Researcher: What is the target?

Modeller: A DUF3237 family protein from Nitrososphaerota, possibly just one domain of it. The site is a largely hydrophobic stretch of strands and neighbouring loops. All structures and binding effects here are computed, however plausible they sound, and none is measured.

Researcher: The target sequence is: MGLGEKLFEEAGKITAFKVIKVHPFEGTTTEVTFRSDIRGIGRFPNGKNVASGTMTKYPHGIIDAAWQGTLTTEHGEEFMWWGHEKSGVLKDGKIRGLNIVTGFTNSENLSWMNKLIIVVELAASVYSDEFCATAYEWSIAAG

The starting design, a 65-residue minibinder, is: MSPELRKAIEEAIEEREKKYGTSPYAVLVILDEASEEIAEQFGMSKEDAYKAVGEIIIERYPNRS

Each trial is compared with the reference, the best design so far. The binder's Leu31, in helix 2, rests against target Val22 and Thr28. Tell me what Leu31 to Phe does to affinity.

Modeller: Lowers it, in the prediction. Phe touches the same residues, but binder Tyr50 loses its hydrogen bond to target Thr28 and its packing against Val22 and His23. The larger ring probably crowds it out.

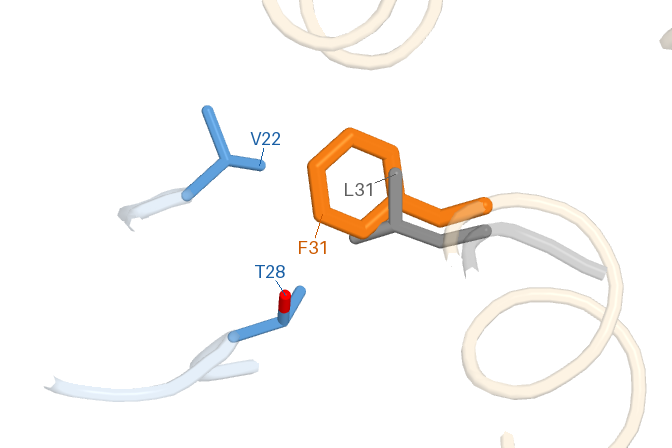
Binder Leu31 to Phe beside target Val22 and Thr28, with the old side chain gray, the new one orange and target residues blue. Only one of the repeated predictions is pictured each time, with dashes for its possible hydrogen bonds; only those that persist from model to model count as bonds in the text.

Researcher: Binder Asp32, also in helix 2, forms a salt bridge with target Lys57. Gain, loss or no change from Asp32 to His?

Modeller: A predicted loss. The pose is too uncertain to describe, but His lacks the negative charge that presumably suits the lysine.

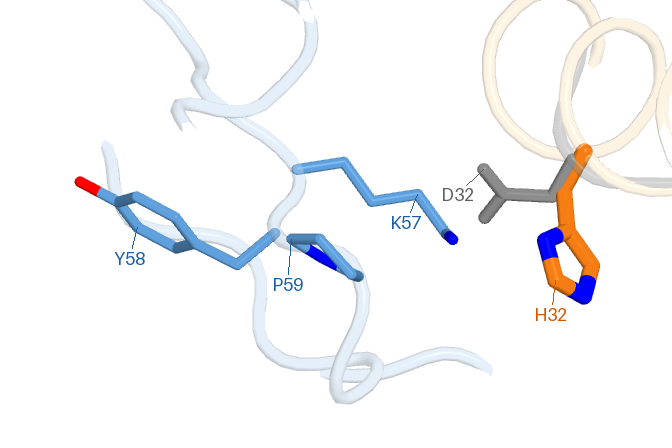
Binder Asp32 to His near target Lys57, Tyr58 and Pro59.

Researcher: Binder Lys19, in helix 1, only grazes target Tyr127. Does Lys19 to Asn strengthen the binder's hold?

Modeller: Yes, predicted binding strengthens, and this becomes the reference. Asn also just grazes Tyr127, but binder Gly21 gains a backbone hydrogen bond to target Val126. Binder Pro24 now packs against target Thr30 and binder Ala26 against Val126, while binder Tyr25 leaves target Ile14. The benefit seems indirect, perhaps from the adjoining loop settling differently.

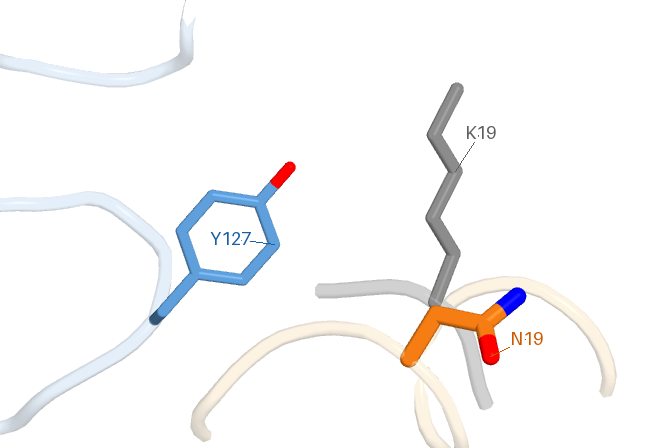
Binder Lys19 to Asn beside target Tyr127.

Researcher: Back to binder Asp32 and its salt bridge with target Lys57. True or false: Asp32 to Ser would cost some binding.

Modeller: True, and the predicted loss is large. Ser hydrogen-bonds to Lys57, and binder Gly21 and Pro24 lose their new contacts. Considering His too, polarity alone seems a poor replacement for charge.

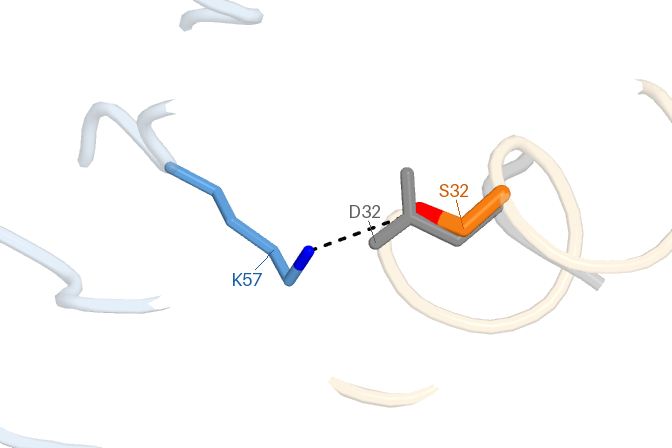
Binder Asp32 to Ser beside target Lys57.

Researcher: Binder Leu28, in helix 2, lies against target Thr28, Met55 and Lys57. What does Leu28 to Arg do to affinity?

Modeller: Lowers it, as modelled. Arg packs on Lys57 and hydrogen-bonds to its backbone, but gives up Thr28 and Met55, and several other binder contacts lapse. A positive charge probably fits badly on a partly hydrophobic patch beside a lysine.

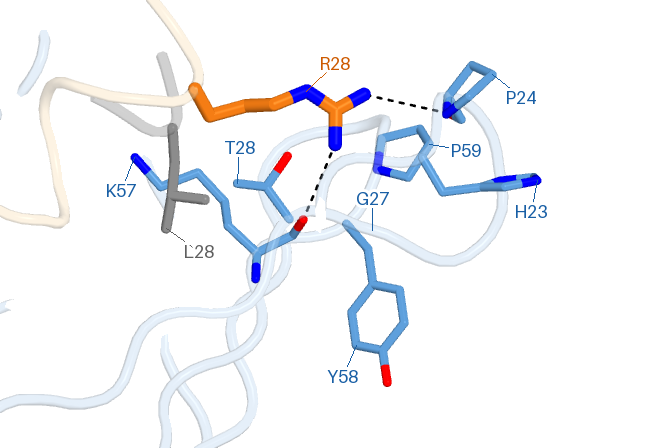
Binder Leu28 to Arg near target Thr28, Lys57 and Tyr58.

Researcher: Binder Tyr25, in helix 2, sits among target Met55, Ile63, Ile95, Ala124 and Val126, and hydrogen-bonds to Glu85. Gain, loss or no change from Tyr25 to Phe?

Modeller: A computed loss. The ring keeps most of its packing, but the Glu85 bond and Ile63 contact go, as does binder Gly21's backbone bond. The hydroxyl likely anchors the ring in this pocket.

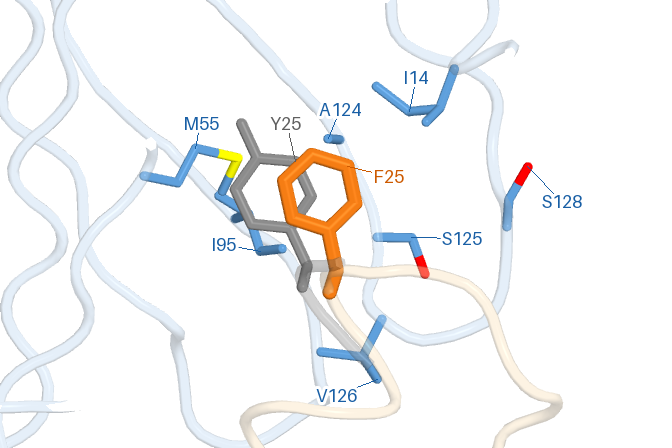
Binder Tyr25 to Phe among target Met55, Ile95, Ala124 and Val126.

Researcher: Binder Val27, in the same helix, leans on target Phe17. Does Val27 to Ile strengthen binding?

Modeller: No, predicted binding gets weaker. Ile still meets Phe17, and binder Tyr25 regains target Ile14, but the binder's Gly21, Pro24 and Ala26 lose the contacts that came with Asn19. The extra bulk may shift the helix.

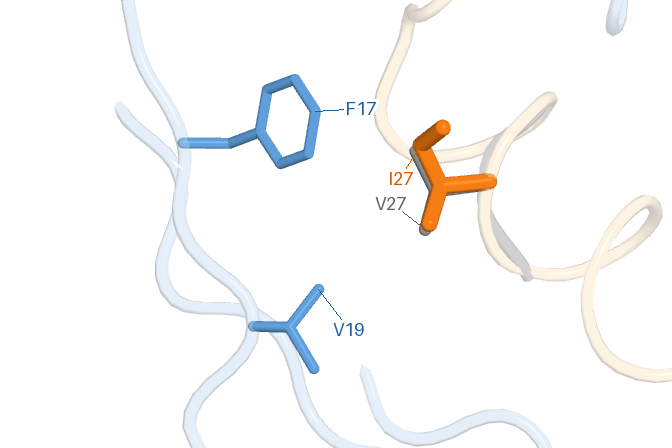
Binder Val27 to Ile near target Phe17 and Val19.

Researcher: Binder Thr22, in the loop before helix 2, hardly reaches target Phe17. True or false: Thr22 to Ile would cost some binding.

Modeller: False; predicted binding is retained, at about the same level. Ile does pack against Phe17, but that apparently adds too little to change the reference.

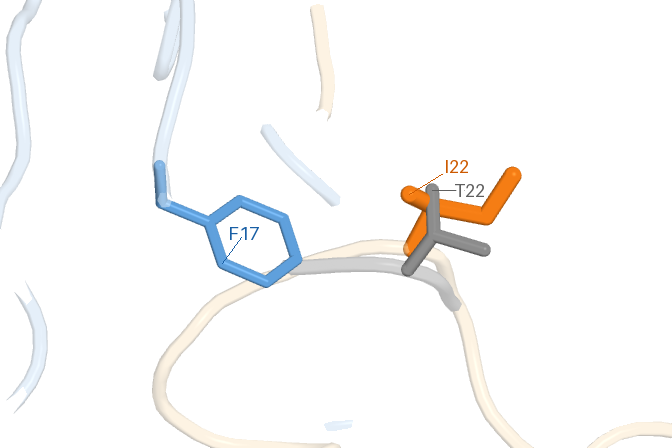
Binder Thr22 to Ile beside target Phe17.

Researcher: Binder Tyr61, in the loop after helix 3, covers target Phe17 and Val19 and makes a backbone hydrogen bond with Val19. Tell me what Tyr61 to Phe does to affinity.

Modeller: Leaves it about unchanged in the model, so the reference stays. Phe loses the Val19 packing but keeps Phe17 and the backbone bond. This hydroxyl appears dispensable.

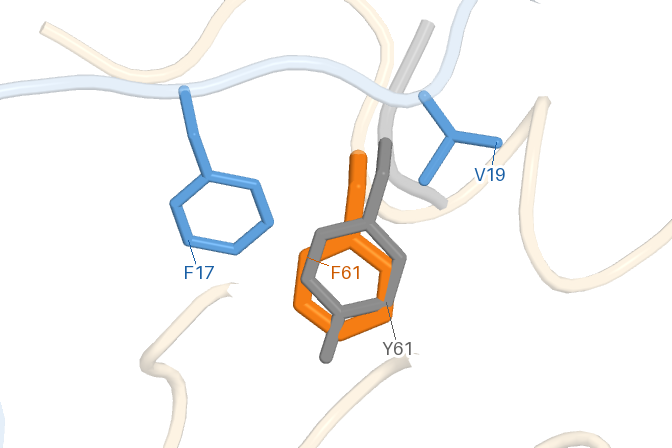
Binder Tyr61 to Phe beside target Phe17 and Val19.

Researcher: In the binder's loops, Tyr20 rests on target Val126 and Tyr127, while Pro62 brushes target Lys18. Gain, loss or no change from Tyr20 to Asp together with Pro62 to Glu?

Modeller: A large predicted loss. Asp keeps Tyr127 but loses Val126, Glu still only brushes Lys18, and binder Gly21's backbone bond goes. Removing an aromatic ring from a hydrophobic surface could explain it, but neither substitution is tested alone.

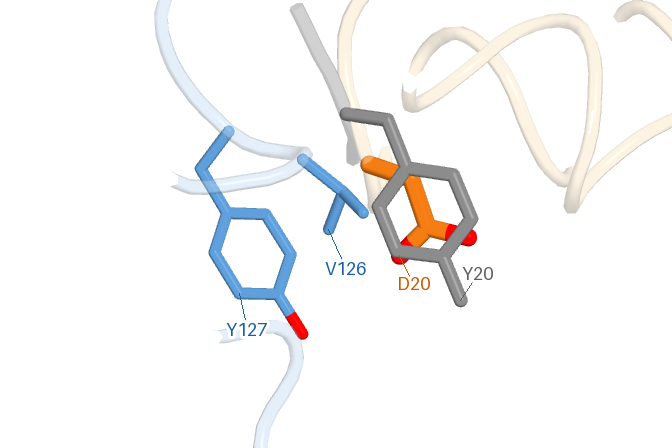
Binder Tyr20 to Asp near target Val126 and Tyr127.

Researcher: Binder Tyr25 still occupies its hydrophobic pocket, bonded to target Glu85. Does Tyr25 to Asn strengthen the hold?

Modeller: No, predicted binding gets far weaker, and no reliable pose emerges. A short polar side chain presumably cannot fill the pocket. Together with the Phe result, this suggests that both ring and hydroxyl matter.

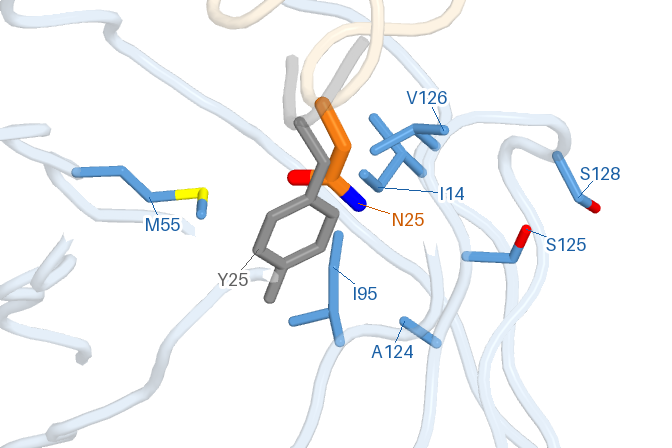
Binder Tyr25 to Asn near target Met55, Ile95, Ala124 and Val126.

Researcher: Binder Leu31 contacts target Val22 and Thr28. True or false: Leu31 to Phe would cost binding now that the reference carries Asn19.

Modeller: True, and the predicted loss is large this time. Phe keeps both partners, but binder Gly21 loses its backbone bond and binder Pro24 leaves target Thr30 and Val32. In both backgrounds, the ring seems to disturb contacts elsewhere.

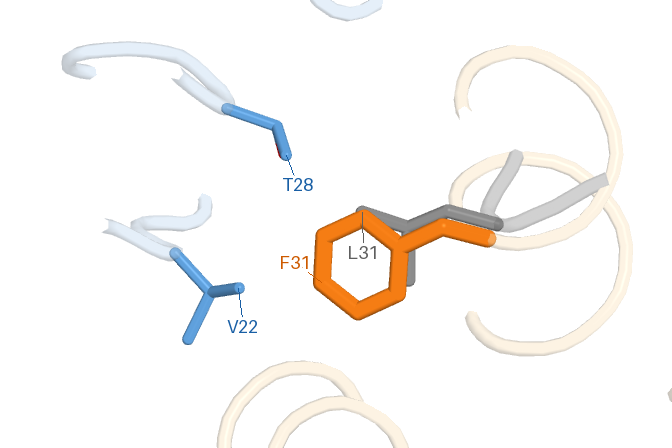
Binder Leu31 to Phe against target Val22 and Thr28.

Researcher: Binder Leu28 touches target Thr28, Met55 and Lys57. What does Leu28 to Val do to affinity?

Modeller: Leaves it roughly unchanged, by prediction, and Leu stays. Val keeps Thr28 and Lys57 but loses Met55, while binder Val27 picks up target Val19. Those changes may offset each other.

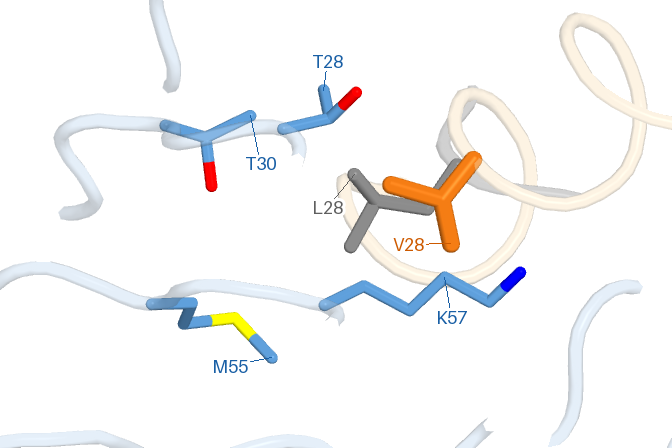
Binder Leu28 to Val near target Thr28, Thr30, Met55 and Lys57.

Researcher: Binder Thr22 grazes target Phe17, and its loop neighbour Ser23 skims target Phe17, Ser125, Val126, Ser128 and Asp129. Gain, loss or no change from Thr22 to Phe with Ser23 to Thr?

Modeller: A predicted gain, and both join the reference. Binder Phe22 packs against target Phe17, and binder Thr23 against target Val126 and Ser128. Larger side chains plausibly firm up loose contacts, though the credit cannot be divided. Ile at binder position 22 also reaches Phe17 without a gain, so that contact alone is an incomplete explanation.

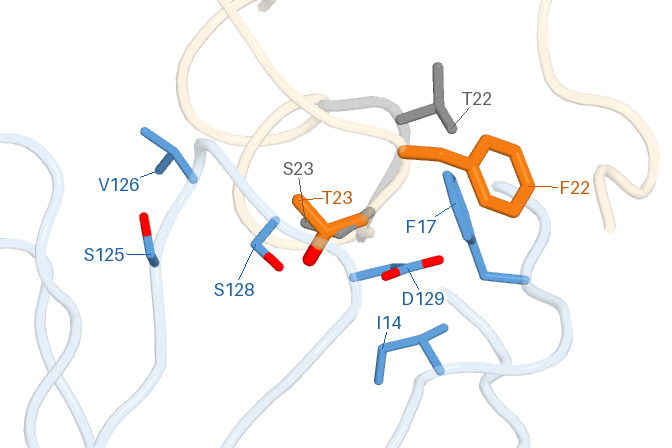
Binder Thr22 to Phe and Ser23 to Thr near target Phe17, Val126 and Ser128.

Researcher: Binder Ala26, in helix 2, sits against target Val126. Does Ala26 to Glu strengthen binding?

Modeller: No, it is predicted to get much weaker, with no trustworthy pose. A long, charged side chain probably finds neither room nor a partner against that valine.

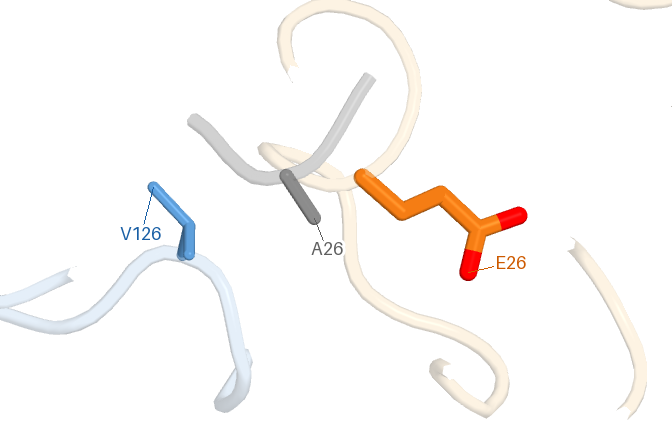
Binder Ala26 to Glu beside target Val126.

Researcher: In the current reference, binder Leu28 contacts target Thr28 and Lys57. True or false: Leu28 to Phe would cost some binding.

Modeller: False; it gains predicted binding and becomes the reference. Phe keeps both contacts and adds target Thr30, Met55 and Ile63. The patch seems to accept a small hydrophobic residue and reward a broad one, while disfavoring Arg's charge.

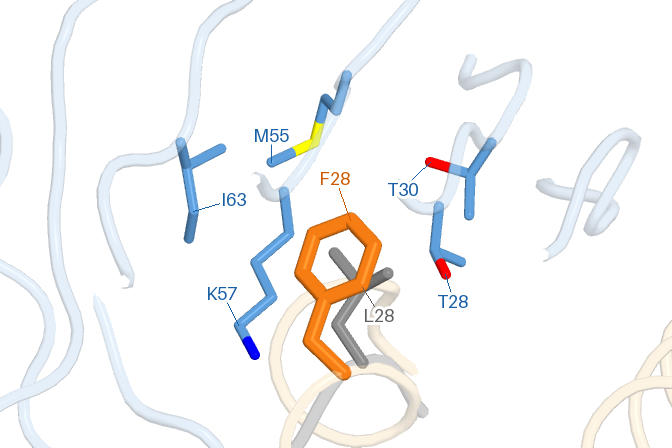
Binder Leu28 to Phe among target Thr28, Thr30, Met55, Lys57 and Ile63.

Researcher: Which design is best overall?

Modeller: The one carrying Lys19 to Asn, Thr22 to Phe, Ser23 to Thr and Leu28 to Phe. Its predicted binding is far better than the starting design's, and its modelled interface is confident.

Its sequence is: MSPELRKAIEEAIEEREKNYGFTPYAVFVILDEASEEIAEQFGMSKEDAYKAVGEIIIERYPNRS

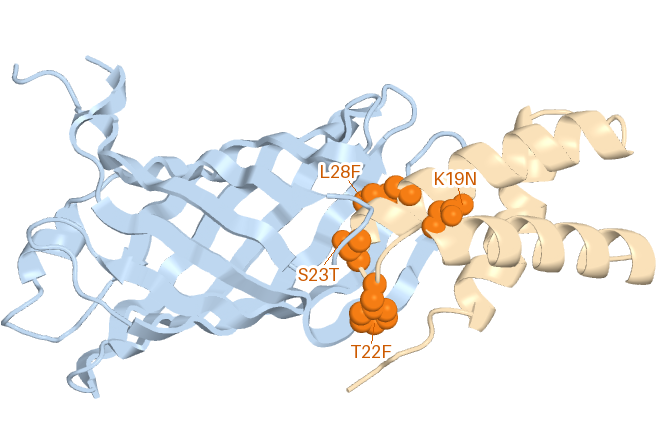
The whole final complex, with the target pale blue, the binder pale orange and side chains that differ from the start as orange spheres.

Researcher: What does this target want from a binder?

Modeller: The predictions favor an interface centred on binder helix 2: Tyr25 in the hydrophobic pocket with its hydroxyl on target Glu85, a broad hydrophobic ring at binder position 28, and a negative charge at 32 facing target Lys57. Around these, they favor keeping the binder's Ala26, Val27 and Leu31 at their present size.

Ahead of that helix, they favor binder Asn19, Phe22 and Thr23 as a pair, and probably Tyr20, with Gly21's backbone bonded to target Val126. Binder position 61 accepts Tyr or Phe. Binder Pro24 and helix 3, including Tyr50, supply further packing, though no trial substitutes them.

The predictions argue against placing charge on the hydrophobic patches, removing the ring or hydroxyl of binder Tyr25, neutralizing binder Asp32, and adding bulk where the fit already appears snug.